# Mutating a minibinder against YlqD

A lone tryptophan sits on the helical part of this site on the bacterial protein YlqD, which also offers a stretch of strands. The starting binder, 84 residues long, reaches both regions with three helices and their loops.

Target sequence: MSGRDMAVIVKRPVILKNIVTPAFKEQLTKELEHTIRQIETWLQQEEFQSRRLIAEAQKRDPRRVNQLREEVHQEREKQEQVKSNLSQKLAQVKELEIDTLFTSGTYDAPVKIEVGDDIRAKLSQAEIIVKDGVVVQVIE

Starting binder: MEIRDHYTALEMLRAAKAGRERFARLVREARARGDKARVEELMQKRFAMLQTVDEFLDLNLPPPRGDTAAKMRALSRRFGRILA

Folding the sequences together gives this model.
């Protein structure tokens, strides 16, 4: 292979975007709602379990009860924050306008780099736009 | 088990659903044999999975910024490690 033909394959990022359709919004909404309900169930279970844990600690080592209450409180606040954040995202999904773009994810795509290429152009981020599973546009 | 370098938002949510079901089964099994350390580990993994989903969705809903692809890849790998 001559020096002119020498090439290397590297990866560049590709952003996947979905066109927002009623089906797409419904799918995201259902999965987010399920996730939020699971956090709510976990919070209820944790409240019952922590009450028992604290009651047992009061009997066995009362000096550690305040530390245990603080640990339970901090863990509960973490879960409430995740629930609140996901609830905000659910609201944003419900407000998405049909036919707008939703950034769905990313992939790495192979790109061939050869002598003479503009490296910034070759490694720039690309976009793939999909509507209900079908690629409708590629932006390089 | 294979760790994925990428997820779409919908794939991540669906994998989280399957992961929650798997972790629930593993917790039941660990409790049945009295393995308290494994129960705690599995419960922690369930929570970490939800945190990772939330961080990933942060990147999906605002318009993407220049470093979004690298962050999505890192979160996808973290999510995959949790599921493994």
């Amino acid at each position: 292979m001559s020096g002119r033909d020498m090439a290397v394959i590297v990866k560049r990022p590709v952003i996947l975007k979905n066109i927002v359709t009623p089906a797409f919004k419904e799918q995201l909404t259902k999965e987010l709602e399920h996730t939020i309900r699971q956090i709510e169930t976990w919070l209820q279970q944790e409240e019952f379990q922590s009450r028992r844990l604290i009651a047992e600690a009061q009997k066995r080592d009362p000096r550690r009860v305040n530390q245990l209450r603080e640990e339970v409180h901090q863990e509960r606040e973490k879960q409430e924050q995740v629930k609140s954040n996901l609830s905000q995202k659910l609201a944003q999904v419900k407000e998405l306008e049909i036919d707008t773009l939703f950034t769905s994810g990313t992939y790495d795509a192979p790109v061939k780099i050869e002598v003479g290429d503009d490296i910034r152009a070759k490694l720039s981020q690309a976009e793939i736009i999909v509507k209900d599973g079908v690629v409708v546009q590629v932006i390089e | 088990m294979e760790i994925r370098d990428h997820y779409t938002a919908l794939e991540m949510l669906r994998a989280a659903k399957a992961g929650r079901e798997r972790f629930a089964r593993l917790v039941r099994e660990a409790r049945a044999r009295g393995d308290k350390a494994r129960v705690e580990e599995l419960m922690q993994k369930r929570f970490a999975m939800l945190q990772t989903v939330d961080e990933f969705l942060d990147l999906n809903l605002p318009p993407p910024r220049g470093d979004t692809a690298a962050k999505m890849r890192a979160l996808s790998r973290r999510f995959g490690r949790i599921l493994a």

All structures and binding effects here are computed, not measured, and may be mistaken. Each round mutates the template, meaning the best binder so far.

## Round 1: L13->K

L13->K is predicted to weaken binding sharply. In the template, this helix 1 leucine rests against target E31 and L32, while the variant cannot be placed reliably. Burying a charge beside L32 may cost more than pairing with E31 could repay.

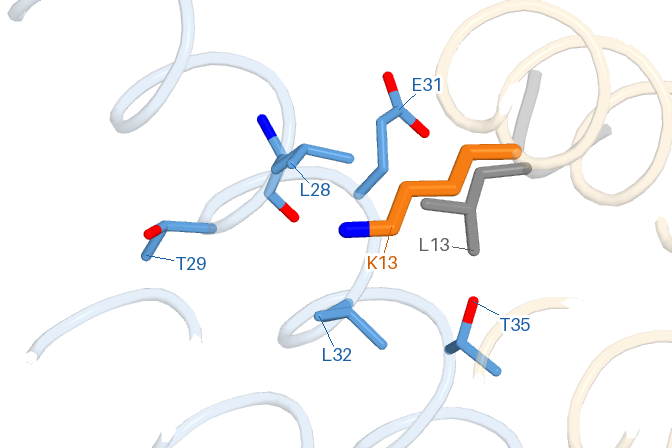
L13->K overlaid on the template's pose, with the old side chain gray, the new one orange, and target residues including E31 and L32 blue. The close-ups each come from a single predicted structure, whose polar contacts are dashed; the discussion ignores those that don't recur across predictions.

## Round 2: R20->Y

With R20->Y, the modelled association seems to deteriorate badly. The helix 1 arginine lies against target Q38. A rigid ring may fit there less easily than a flexible chain, but the variant has no dependable binding mode to inspect.

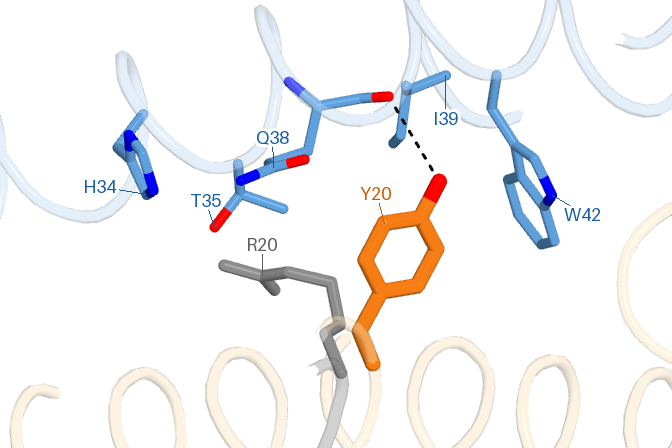
R20->Y with target T35, Q38 and W42.

## Round 3: R14->Y

The R14->Y variant performs far worse than the template in the prediction. Arginine reaches from helix 1 to target E31, and with tyrosine the binder's placement becomes uncertain. Losing a positive charge beside that glutamate is a plausible cause.

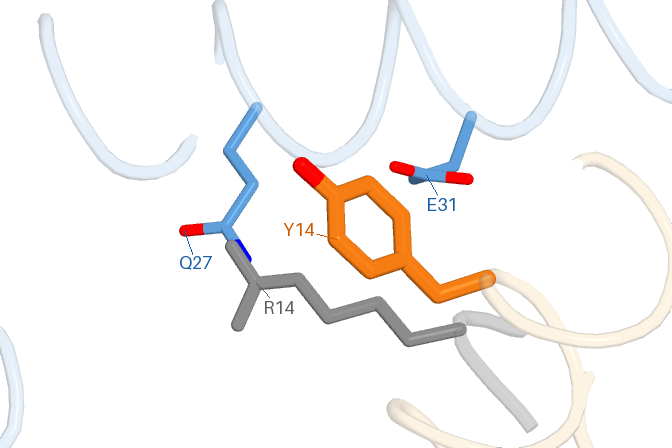
R14->Y with target Q27 and E31.

## Round 4: T8->F

Following T8->F, the binder is expected to bind much less tightly. This threonine, in the loop before helix 1, touches target S104. No convincing complex emerges with phenylalanine, which may be too bulky so near the strand.

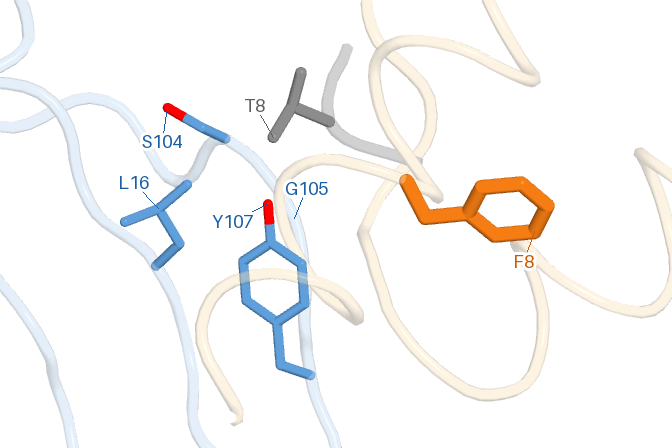
T8->F overlaid on the template's pose, with target S104, G105 and Y107.

## Round 5: P64->I

P64->I greatly weakens predicted binding. Proline meets target T103 from the loop after helix 2, whereas the variant has no trustworthy pose. The proline ring may help hold that loop in shape. The starting design remains the template.

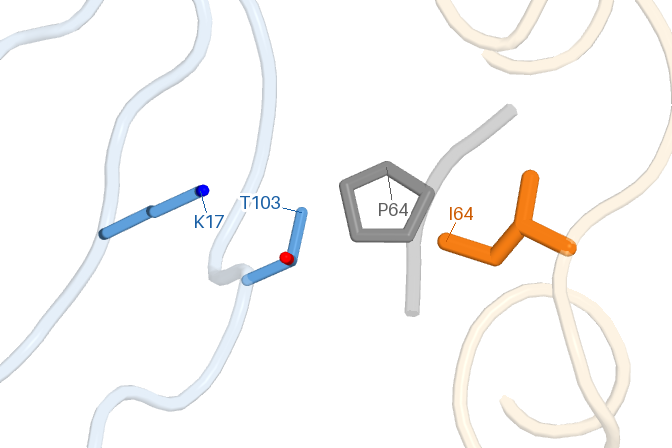
P64->I overlaid on the template's pose, with target K17 and T103.

## Round 6: K17->N

With K17->N, the computed association seems to improve. Lysine on helix 1 simply leans on target H34. Asparagine keeps that contact and adds hydrogen bonds to target E31 and T35, including their backbones, while its own backbone bonds to target Q38.

A short amide that both donates and accepts hydrogen bonds appears to suit this polar surface. Although binder N60 stops packing against target T103, N17 is carried forward.

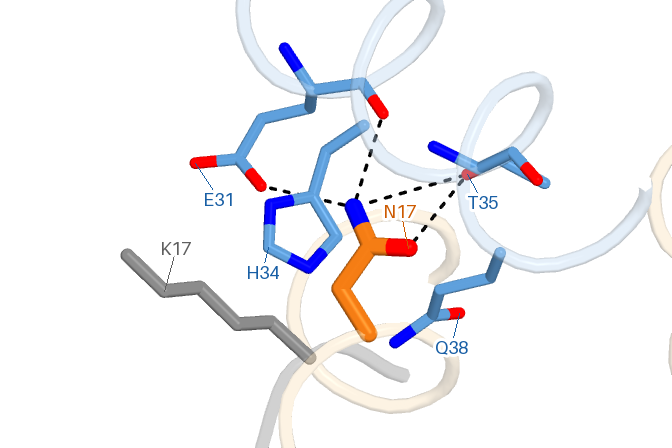
K17->N with target E31, H34, T35 and Q38.

## Round 7: H6->G

The H6->G variant is predicted to perform on par with the template. The loop histidine touches target T106 and Y107 and bonds to the T106 backbone, while glycine only grazes T106. A new salt bridge from binder D5 to target K11 may compensate. H6 stays.

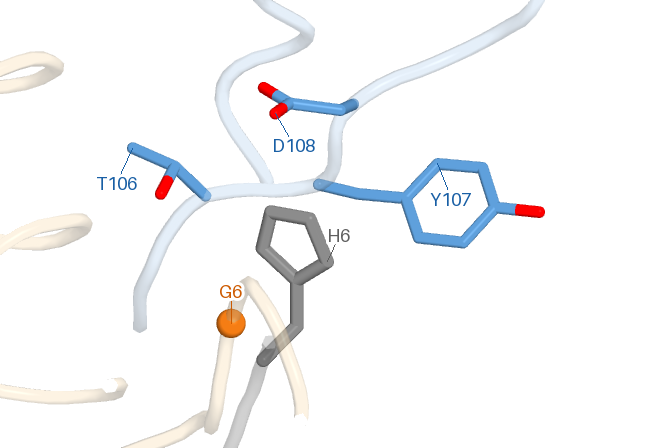
H6->G with target T106, Y107 and D108.

## Round 8: L10->I

Following L10->I, binding is expected to be about as tight as before. Both isomers contact target Q27 and L28 from helix 1, and isoleucine also reaches F24. Binder N17 gains packing against target T35, but binder K36 approaches the similarly charged target R64. These changes may cancel, and L10 stays.

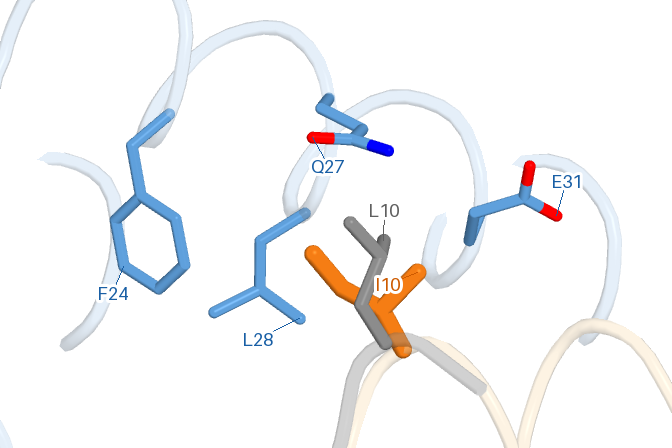
L10->I with target F24, Q27 and L28.

## Round 9: R20->Q

R20->Q improves predicted binding. Glutamine preserves the contact with target Q38 and adds a hydrogen bond to the target T35 backbone. Binder N17 also settles against T35, and binder N60 bonds to the backbone of target S104. Another compact amide, a turn from N17, probably helps the helices fit together. Q20 joins the template.

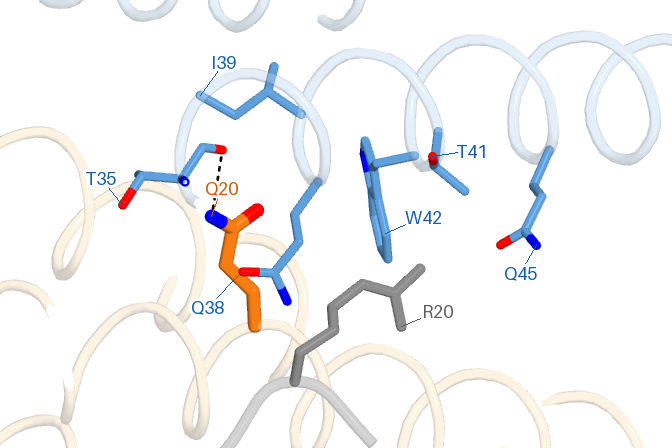
R20->Q with target T35, Q38 and W42.

## Round 10: A9->I

With A9->I, the modelled association seems to hold. At the start of helix 1, either residue touches target F102 and pairs backbone to backbone with target S104. Isoleucine adds packing with target L28 and S104, perhaps offset by binder T8 and N60 losing their S104 contacts. A9 stays.

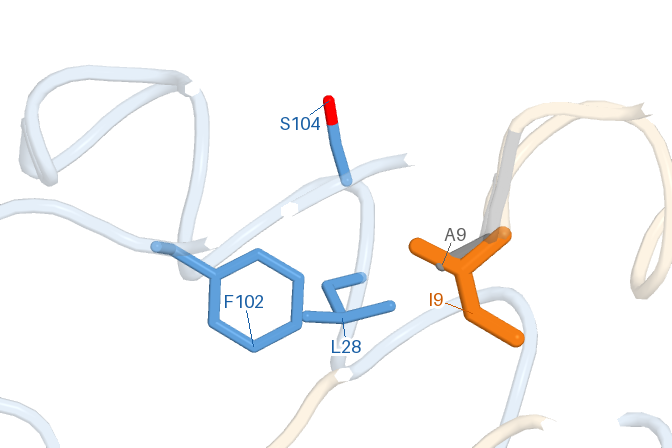
A9->I with target L28, F102 and S104.

## Round 11: N17->H

The N17->H variant comes out level with the template in the prediction. Histidine retains hydrogen bonds to target E31 and T35, gives up the one to T35's backbone, and gains one to target H34. Binder Q20 also bonds to target Q38. Histidine can likewise donate and accept, which may explain the tie. N17 stays.

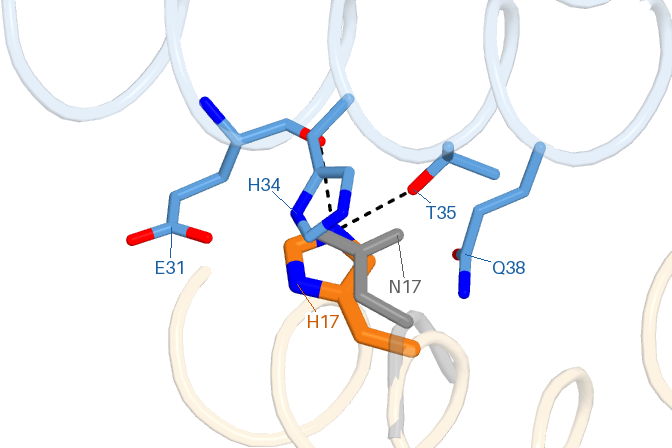
N17->H with target E31, H34, T35 and Q38.

## Round 12: R46->Q

Following R46->Q, expected affinity is about the same. From helix 2, both side chains lie against target W42 and hydrogen-bond to target Q79, suggesting that the charge is dispensable. Contacts shift elsewhere, including loss of binder Q20's bond to target T35. R46 stays.

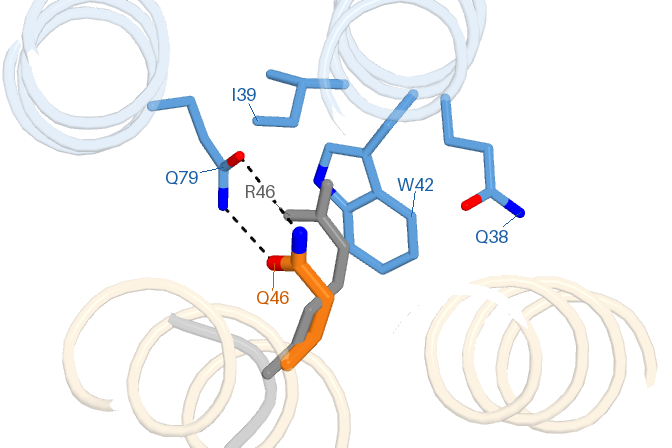
R46->Q with target W42 and Q79.

## Round 13: Q20->Y

Q20->Y weakens predicted binding. Tyrosine still touches target Q38 but loses the bond to the target T35 backbone, and binder H6 loses contacts with target T106 and D108. Gains such as binder F23 meeting target W42 apparently fall short. As in round 2, the ring seems a poor fit, so Q20 stays.

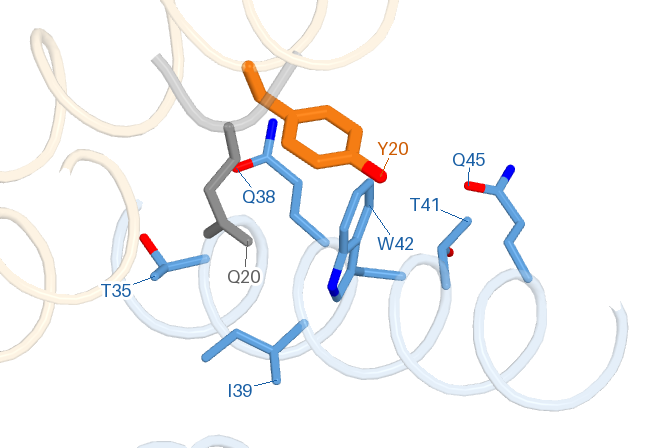
Q20->Y with target T35, Q38 and W42.

## Round 14: N60->D

With N60->D, the computed association seems unchanged. At the end of helix 2, aspartate keeps the contact with target F102 but loses asparagine's bonds to the backbone of target T103 and S104, consistent with its lack of a side-chain donor. The contacts do not explain why this costs so little. The template is retained.

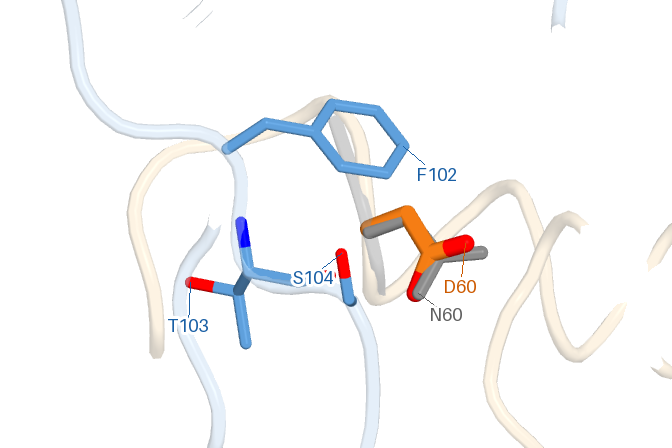
N60->D with target F102, T103 and S104.

## Round 15: L57->W

The L57->W variant is predicted to roughly match the template. Leucine on helix 2 contacts target L32 and K89, and tryptophan extends this to target L28, V93 and F102. This largely hydrophobic patch seems to have room for the ring without rewarding it. L57 stays.

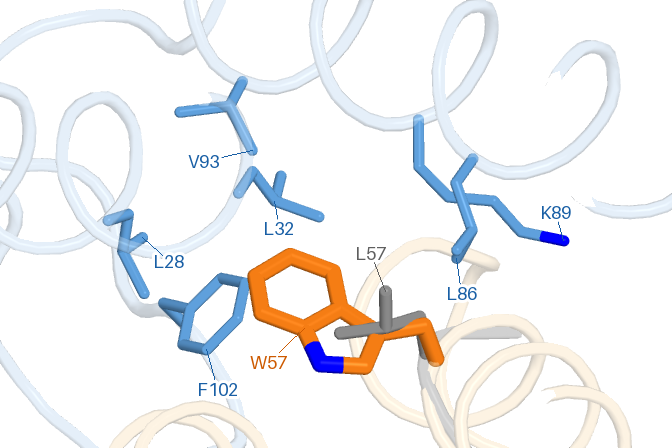
L57->W with target L28, L32, K89, V93 and F102.

## Round 16: N60->S

Following N60->S, the binder is expected to bind more tightly. Serine keeps the contact with target F102 and the bond to the target T103 backbone, loses the bond to S104, and adds backbone-to-backbone pairing with T103. The shorter side chain may let the main chains draw closer.

Binder P62 and A69 also gain contacts with target L96 and I15, respectively, while binder H6 loses some strand contacts and binder D58 loses its salt bridge to target K89. S60 is carried forward.

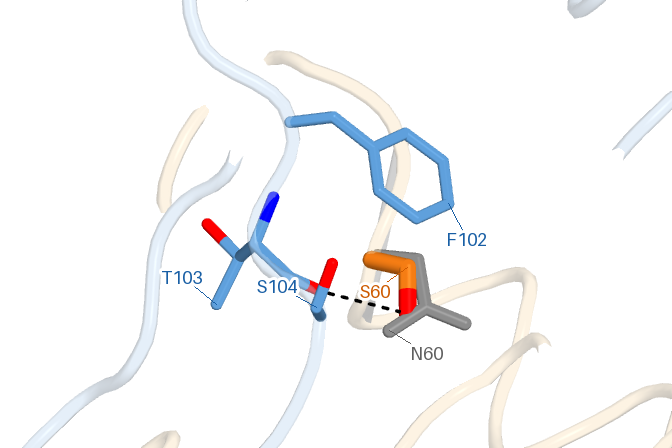
N60->S with target F102, T103 and S104.

## Round 17: R31->H

R31->H has no clear effect on predicted binding. The helix 1 arginine forms a salt bridge with target E46 and touches target Q49, whereas histidine makes no lasting contact. The bridge may be too exposed to water to contribute much. R31 stays.

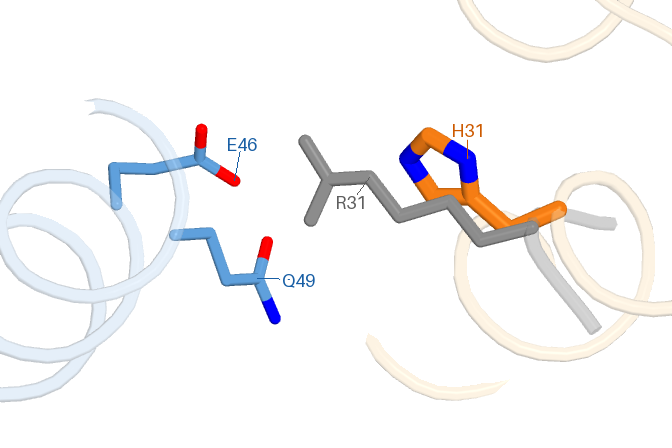
R31->H with target E46 and Q49.

## Round 18: Y7->F

With Y7->F, the modelled association seems to hold. Either ring in this loop only brushes target S104, G105 and T106, so the hydroxyl probably does little at the interface. Y7 stays.

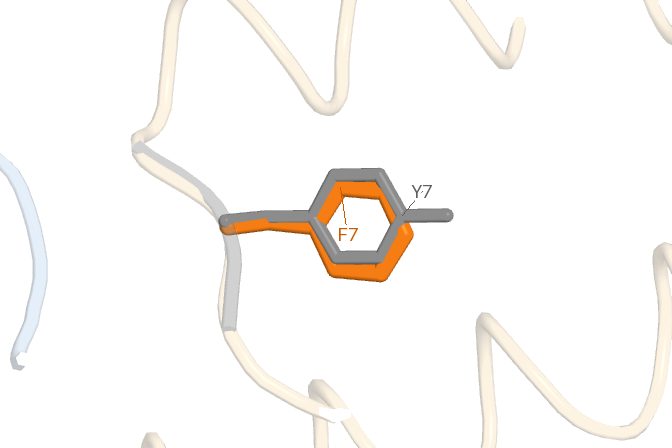
Y7->F, with no target residue near enough to draw.

## Round 19: A9->I

On the current template, the A9->I variant again performs about equally in the prediction. Isoleucine keeps alanine's contacts and adds packing with target L28 and S104. This time binder D54 gains packing with target K89, and binder L61 loses target L96. The preserved backbone bond to S104 may matter more than side-chain size. A9 stays.

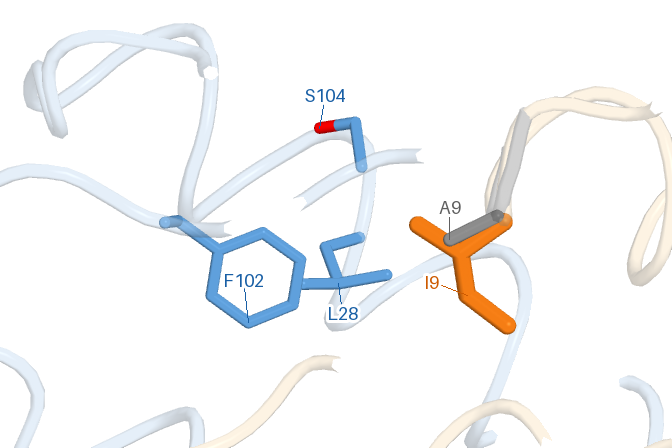
A9->I with target L28, F102 and S104.

## What this target wants from a binder

The best design is K17->N + R20->Q + N60->S. It is predicted to bind far better than the start, with a confidently modelled interface.

Final binder: MEIRDHYTALEMLRAANAGQERFARLVREARARGDKARVEELMQKRFAMLQTVDEFLDLSLPPPRGDTAAKMRALSRRFGRILA

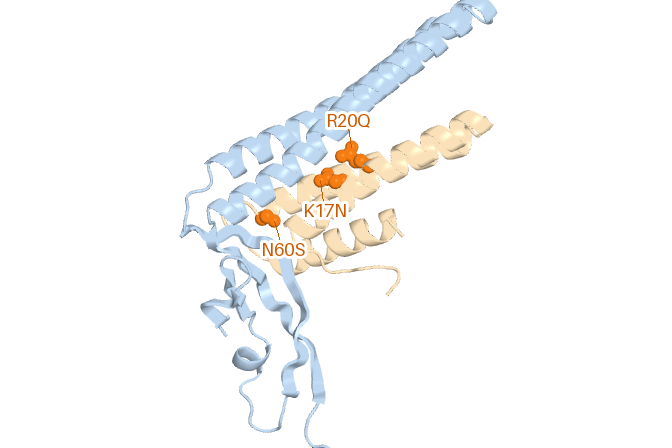
The whole final complex, with the target pale blue, the binder pale orange, and the mutated side chains N17, Q20 and S60 as orange spheres.

The predictions favor compact hydrogen-bonding side chains facing the target helix from E31 to Q38: asparagine or histidine at binder position 17, and glutamine at 20. Along the target strand they favor backbone pairing, with binder A9 meeting S104 and a small serine at binder position 60 meeting T103.

Around these sit hydrophobic contacts. Binder L10, L13 and L57 cover the region of target L28 and L32, while binder A24, V27, M43 and R46 surround target W42. Binder F47 and L50 meet target V82, and binder D54 and R73 form salt bridges with target K89 and D108, although none of these four binder positions is tested.

The predictions also favor keeping threonine at binder position 8, leucine at 13, arginine at 14 and proline at 64, each on the evidence of a single substitution. They argue against lysine at 13, phenylalanine at 8 and tyrosine at 14 or 20. Extra hydrophobic bulk at 9 or 57 is tolerated but brings no predicted gain.